# Side-chain changes in a nanobody against bacterial ribosomal protein uL6

The target was a bacterial large ribosomal subunit protein uL6 alpha-beta domain-containing protein.

Target sequence: MSKIGKRPIKLVQDVKVAFNNRVLEVKGPKGSLSSRHIGIDLVIDNETLSVIPSNEGSTKTALIGTTWKLINNMIHGVSQGFQKQLNLVGVGF

Starting nanobody, numbered sequentially rather than by an antibody scheme: DVQLVESGGGSVQAGGSLRLSCAASGKTSRIRTMGWFRQAPGKEREGVAAGLVGNDYTYYADSVKGRFTVSLDNAENTVYLQMNSLKPEDTALYYCAADNFYTIGSLRVEDFAYWGQGTQVTVSS

Here is the predicted structure of the unmutated complex.
Amino acid sequence: MSKIGKRPIKLVQDVKVAFNNRVLEVKGPKGSLSSRHIGIDLVIDNETLSVIPSNEGSTKTALIGTTWKLINNMIHGVSQGFQKQLNLVGVGF
Amino acid sequence: DVQLVESGGGSVQAGGSLRLSCAASGKTSRIRTMGWFRQAPGKEREGVAAGLVGNDYTYYADSVKGRFTVSLDNAENTVYLQMNSLKPEDTALYYCAADNFYTIGSLRVEDFAYWGQGTQVTVSS
Repeated sequence: MSKIGKRPIKLVQDVKVAFNNRVLEVKGPKGSLSSRHIGIDLVIDNETLSVIPSNEGSTKTALIGTTWKLINNMIHGVSQGFQKQLNLVGVGF
Repeated sequence: DVQLVESGGGSVQAGGSLRLSCAASGKTSRIRTMGWFRQAPGKEREGVAAGLVGNDYTYYADSVKGRFTVSLDNAENTVYLQMNSLKPEDTALYYCAADNFYTIGSLRVEDFAYWGQGTQVTVSS
């Protein structure tokens, strides 16, 4: 079907999430982040979070893809942080 | 703001069964996860089982898989723990716990905000 931004985001055990009043909250070992999302809905099922169109109007595919990337980055950031690139620089023989 | 009250504890012989209940009251509309923890004397509190509100997802500690079943009644804000094939090592004070976030697969104490007073389960050999 659609290949952009529609695959579920896998949630990890050290991250917890809530979506209330259009505000997504994510908490993990590295901190907490929140964001407001209008024009989409979020579905939490088992260990995944999916970004789907809102039931009230046209939702552009670009919004779904952008929202997906933002949320994936939020989850990664509160879980492991954004410092993995430093480890790659320091790896040698 | 959220109160959790456990019931159903008691004494049983090894191989027996018990069913625990926990009712939530107060500001329950944002509860997203409910579950069970236990603490044996001299040990740290450990997670047993939990489930997500409005969802069929349940998860268990390895030590109880296949013997314990957690279930939620969303209309009653109640979580249940069916404990079968009980062993003496299941003896503990069992706590109900809840959180306003979905705690995906987590049985860590720090991921649950609300706690009951506990109900004693004693399994004799």

All structures and binding outcomes here were computed predictions, with no experiments behind them.

## 1. Y57L and N100R

The candidate carrying Y57L in CDR2 and N100R in CDR3 was predicted to lose affinity, so the starting nanobody remained the template, the best design so far. L57 still lay against target N46 and E47 but lacked the tyrosine's hydrogen bond to E47, which binder Y59 picked up. R100 formed a salt bridge with target E25 but also came close to K27, and binder R108 lost contact with target D14. Repulsion from K27 may have offset the new bridge, though neither change was tested alone.

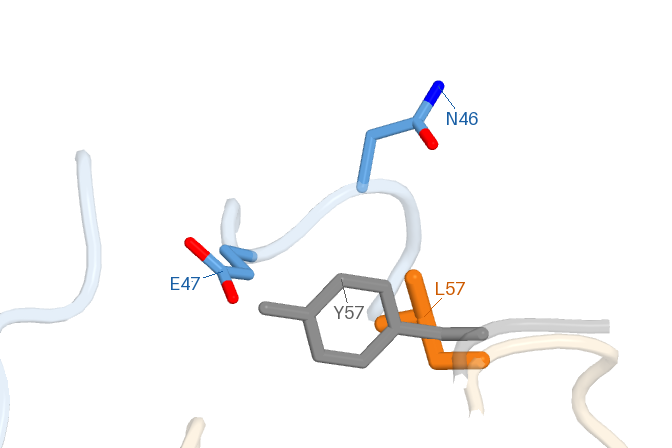
Y57L beside target N46 and E47, with the old side chain in gray, the new one in orange and target residues in blue. Throughout, dashed lines are the polar contacts of just the one model drawn; only those that persist from model to model count as bonds in the text.

## 2. L52W

L52W in CDR2 was expected to raise affinity, and this candidate became the template. Leucine had only grazed target N46, whereas tryptophan rested against I44 and D45. Binder I104 also gained contact with target V12 and Q13, while binder N55 lost its hydrogen bond to the target's I44 backbone. The broad indole ring probably covered strand surface that leucine could not reach.

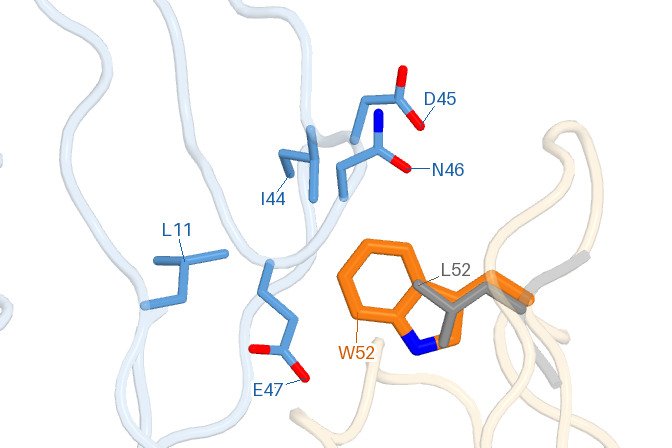
L52W with target L11, I44, D45, N46 and E47.

## 3. F101I

Set against the template, the CDR3 variant F101I was a far weaker predicted binder and was dropped. Phenylalanine had spread across target K16, V17, A18, E25 and K27. The candidate could not be placed reliably on the target, so its contacts were unknown, but a short, beta-branched side chain plausibly could not span this patch.

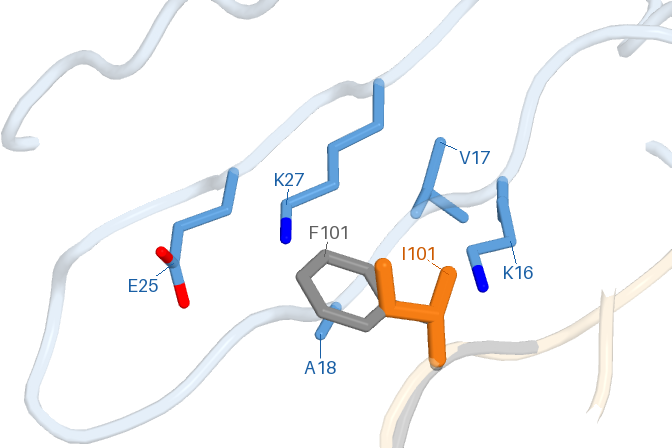
F101I laid onto the template's pose, with target K16, V17, A18, E25 and K27.

## 4. F101E

The binder carrying F101E fell far short of the template in predicted binding, so F101 stayed. Again, no trustworthy complex emerged. Glutamate would have replaced a nonpolar ring with a charge that is costly to bury, and nearby target E25 may have repelled it despite the neighboring lysines.

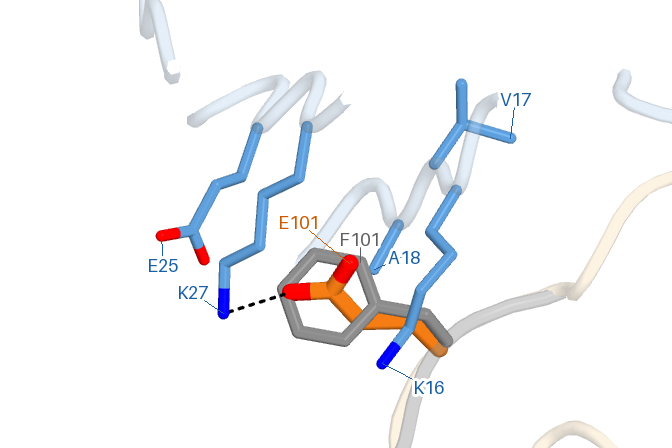
F101E with target K16, V17, A18, E25 and K27.

## 5. Y102G, I104F and D111A

The prediction for Y102G, I104F and D111A, all in CDR3, was sharply down, and none was kept. In the template, Y102 had paired backbones with target V17 and touched I44, I104 had contacted target L11, V12, Q13 and E47, and D111 had bonded through its backbone to target K16. The candidate had no dependable binding mode. Glycine may have loosened the loop, or phenylalanine may have crowded its site, but the effects could not be separated.

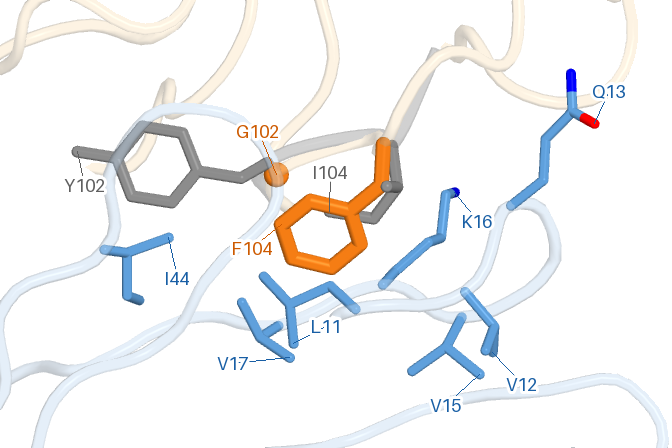
I104F and Y102G with target L11, V12, Q13, V15, K16, V17 and I44.

## 6. F101M

With F101M in place, the binder appeared to match the template in computed affinity, and the template kept F101. Methionine preserved the ring's contacts and also reached target V26, while binder D111 settled against target K16. Compared with isoleucine and glutamate, this suggested that the site needed nonpolar reach more than aromaticity.

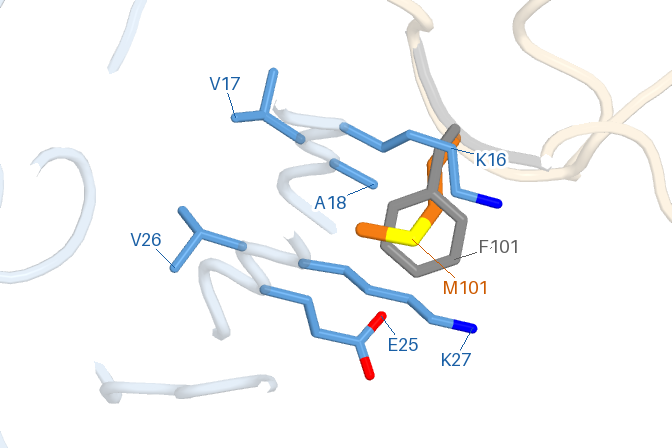
F101M with target K16, V17, A18, E25, V26 and K27.

## 7. I104V and D111Y

The CDR3 pair I104V and D111Y was predicted to enhance affinity, and both entered the template. V104 kept target L11 and V12, traded Q13 and E47 for V15, and formed backbone-to-backbone hydrogen bonds with D14 and V15. Y111 retained the backbone bond to target K16, lay against D14 and K16, and hydrogen-bonded to the D14 backbone.

Elsewhere, binder W52 reached target E47, and binder N55 and S106 gained hydrogen bonds to target D45 and D14, respectively. The smaller valine may have let the loop approach the strand, while tyrosine added surface and removed a negative charge near D14. Either change could have driven the gain.

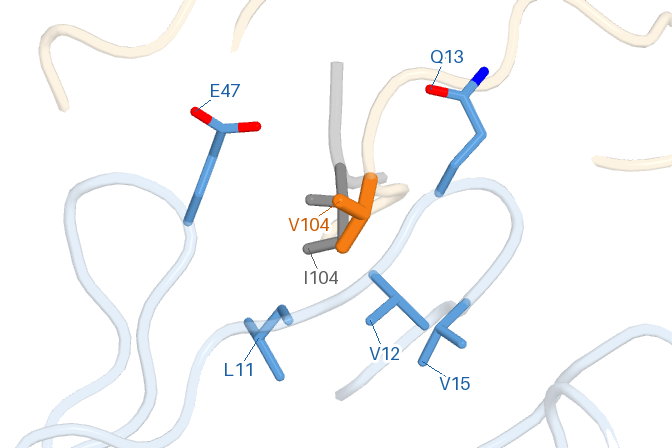
I104V with target L11, V12, Q13, V15 and E47.

## 8. Y57F, D99G and Y102K

Y57F in CDR2, with D99G and Y102K in CDR3, was expected to lower affinity greatly, and the candidate was discarded. The binder adopted a different pose in which neither F57 nor G99 held a lasting contact, giving up the hydrogen bond to target E47 and the salt bridge to target K16. K102 left target V17 for a salt bridge with D41, contact with V43 and backbone pairing with L42 and I44. These new interactions apparently could not replace the original arrangement.

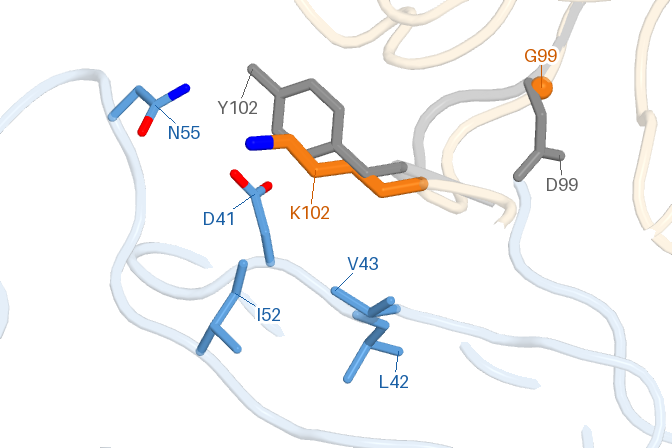
Y102K and D99G, with the old binder laid onto the new pose, near target D41, L42, V43, I52 and N55.

## 9. Y111H

Compared with the template, Y111H was a weaker binder in the model, so tyrosine stayed. Histidine still touched target D14 and kept the backbone bond to K16, but lost the packing against K16 and the bond to the D14 backbone. Binder V104 also lost its bond to target D14, binder N55 its bond to target D45, and binder W52 its contact with target E47. The shorter ring probably could not reach where the tyrosine hydroxyl had.

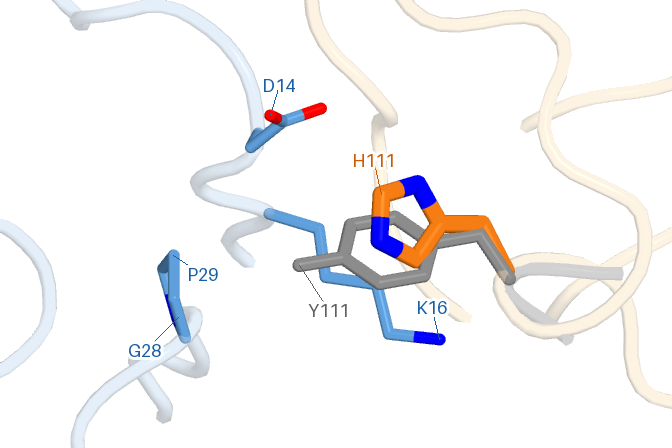
Y111H with target D14, K16, G28 and P29.

## 10. S106A and Y111V

The binder carrying S106A and Y111V in CDR3 underperformed the template in predicted binding and was set aside. Lacking a hydroxyl, A106 lost the hydrogen bond to target D14 and merely brushed Q13. V111 kept only its backbone bond to target K16. Binder V104 also lost its backbone pairing with target D14 and V15, suggesting that one or both replaced side chains had helped hold the loop against the strand.

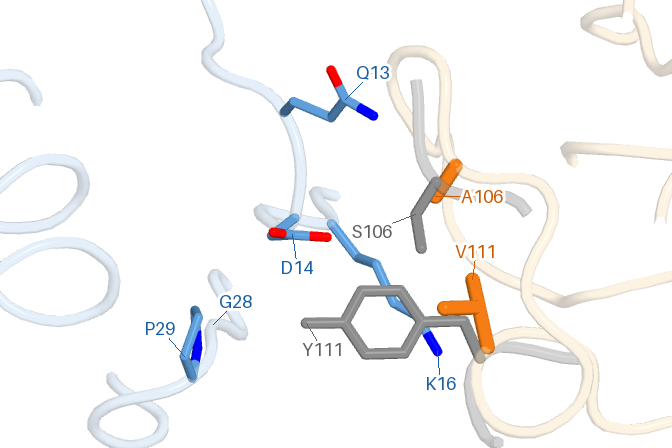
Y111V and S106A with target Q13, D14, K16, G28 and P29.

## 11. Y57L, T103I and G105R

Computed affinity went up for Y57L in CDR2 with T103I and G105R in CDR3, and all three were carried forward. L57 touched target E47 without the former hydrogen bond. I103 leaned on target K16, which threonine had scarcely reached. R105 kept glycine's backbone bond to target Q13, added packing and further hydrogen bonding there, and formed a salt bridge with E47. Nonpolar contact with the lysine and charge pairing with the glutamate were both plausible contributors, but no change was isolated.

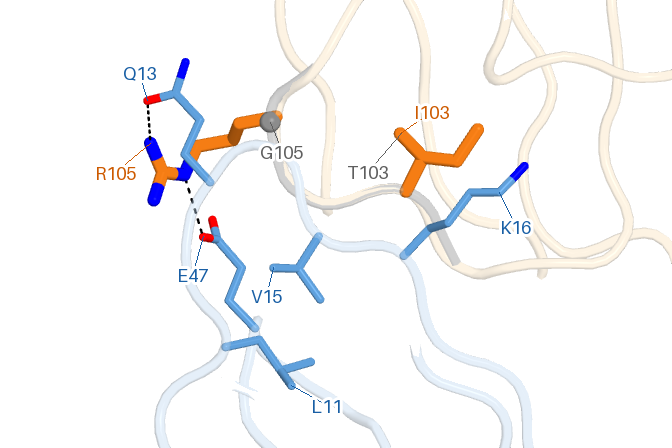
G105R and T103I with target L11, Q13, V15, K16 and E47.

## 12. R30Q and R108N

With R30Q in CDR1 and R108N in CDR3, the binder was predicted to equal the template, which stayed unchanged. Q30 only skimmed target N20, where arginine had rested, and N108 gave up the salt bridge with target D14. Both arginine contacts therefore looked dispensable, perhaps because water competes well for interactions at an interface's edge.

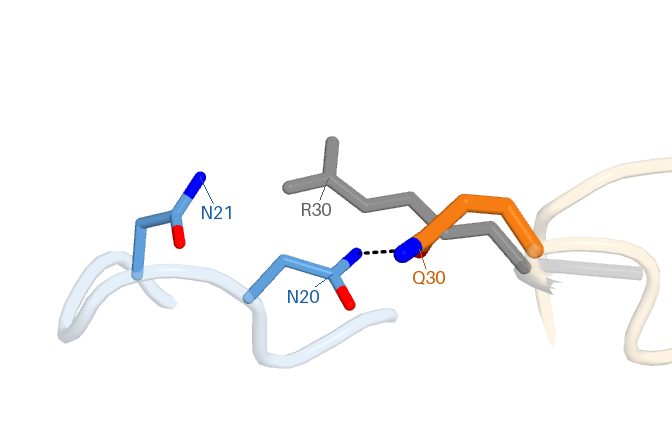
R30Q with target N20 and N21.

## 13. L57K and D99W

L57K in CDR2 with D99W in CDR3 was predicted to be strongly affinity-lowering and was not kept. L57 had touched target E47, and D99 had formed a salt bridge with target K16. No reliable pose showed what replaced them. As in candidate 8, removing D99 coincided with a large loss, which hinted that its charge mattered, although position 57 changed both times too.

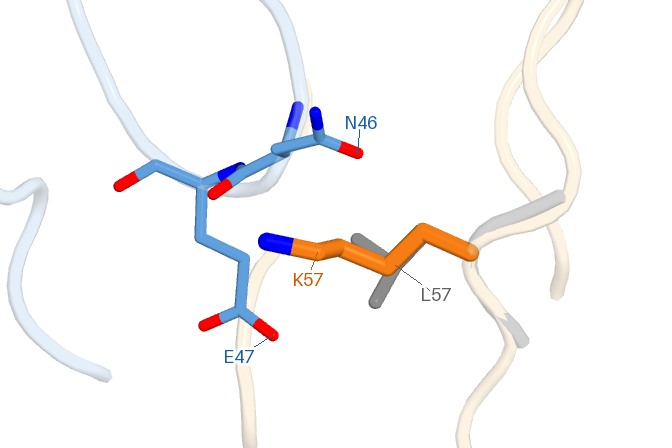
L57K laid onto the template's pose, near target N46 and E47.

## 14. R32G and Y102Q

R32G in CDR1 and Y102Q in CDR3 were expected to cut affinity severely, leaving the template as it was. R32 had made only glancing contact with target N20, while Y102 had paired with the target's V17 backbone and rested on I44. The candidate's placement was too uncertain to interpret. Glutamine can make the same backbone bond, so any harm at 102 would likely have come from losing the ring.

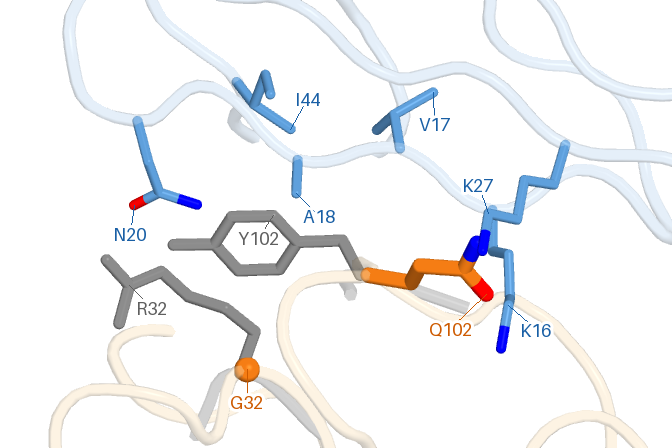
Y102Q and R32G laid onto the template's pose, with target K16, V17, A18, N20, K27 and I44.

## 15. N55S, N100T and R105G

Set against the template, the candidate with N55S in CDR2 and N100T and R105G in CDR3 was an equivalent predicted binder and was not adopted. S55 preserved the hydrogen bond to target D45, and T100 remained at the fringe of target A18. G105 kept the backbone bond to target Q13 but lost the arginine's other contacts. Meanwhile, binder Y59 touched and hydrogen-bonded to target E47, and binder W52 reached target D45. Either these contacts compensated or the R105 side chain had contributed little.

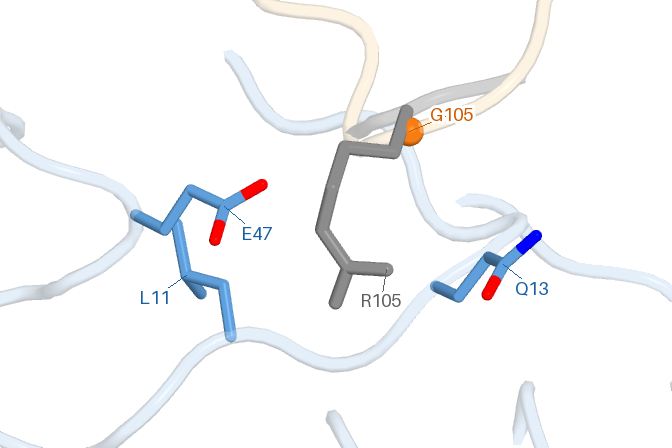
R105G with target L11, Q13 and E47.

## 16. F101Y and I103Y

The binder carrying F101Y and I103Y in CDR3 trailed the template by a wide margin in predicted binding and was dropped. Y101 kept the ring's contacts and added hydrogen bonds to target E25 and K27, while Y103 bonded to target K16. Among other shifts, binder R32 gained a bond to target N20, and binder V104 lost contact with target Q13 and backbone pairing with D14. The contacts did not readily explain so large a loss, though the cost of burying hydroxyls or the disturbed pairing may have contributed.

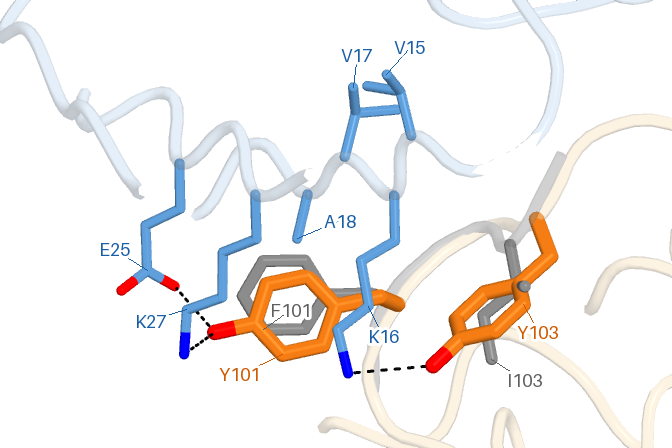
F101Y and I103Y with target V15, K16, V17, A18, E25 and K27.

## 17. R32G and N55R

With R32G in CDR1 and N55R in CDR2, the binder appeared level with the template in computed affinity, and neither change was kept. G32 lost the faint contact with target N20. R55 replaced the hydrogen bond to target D45 with a salt bridge and bonded to the I44 backbone, while binder W52 and L57 reached target D45 and N46, respectively. Tolerance of R32G here pointed toward Y102Q as the problem in candidate 14, unless R55 had masked a cost.

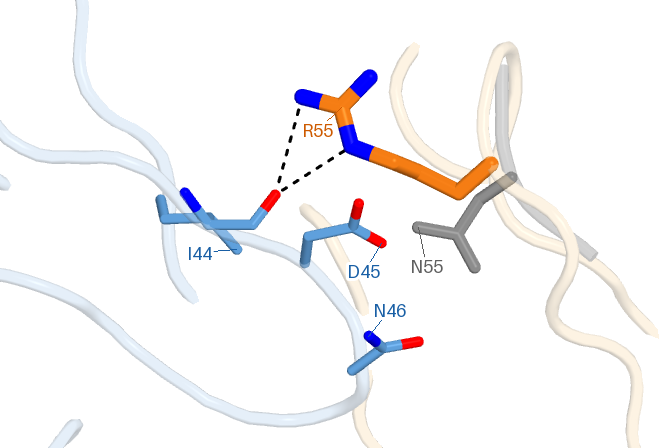
N55R with target I44, D45 and N46.

## The final design and what this target wanted

Candidate 11 was the best overall, carrying L52W, Y57L, T103I, I104V, G105R and D111Y. It had a confidently modelled interface and was predicted to bind far better than the starting nanobody.

Final sequence: DVQLVESGGGSVQAGGSLRLSCAASGKTSRIRTMGWFRQAPGKEREGVAAGWVGNDLTYYADSVKGRFTVSLDNAENTVYLQMNSLKPEDTALYYCAADNFYIVRSLRVEYFAYWGQGTQVTVSS

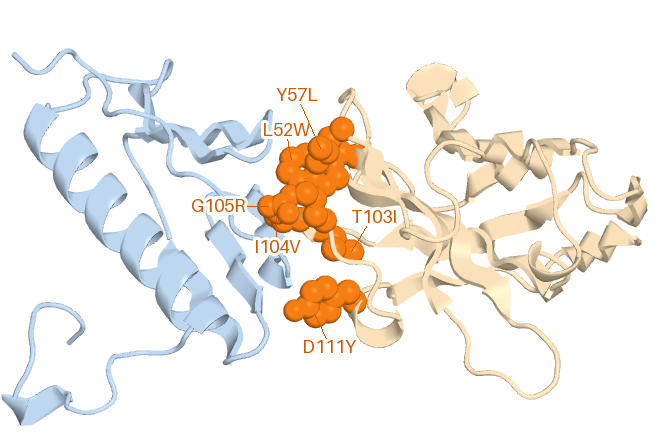
The final complex, with the target in pale blue, the binder in pale orange and side chains that differ from the start as orange spheres.

The predictions favored a CDR3 lying along the target's D14 to V17 strand, paired through the backbones of binder Y102 and V104. Binder position 101 needed a nonpolar side chain with reach, either phenylalanine or methionine. Tyrosine suited 111 better than histidine, alongside a compact valine at 104 and a serine hydroxyl at 106. Keeping Y102 and the D99 salt bridge to target K16 also looked favorable, though that evidence came from combined changes. In CDR2, the predictions favored a large aromatic at 52 against target I44. L57, I103 and R105 helped as a group, while positions 30, 32, 55, 105 and 108 tolerated substitution in the combinations tried.

The predictions disfavored isoleucine or glutamate at binder 101, tyrosines at 101 and 103 together, and possibly a positive charge near target K27. Extra salt bridges and side-chain hydrogen bonds did not reliably improve predicted binding, whereas every candidate that lost backbone pairing with the target's D14 to V17 strand fared worse.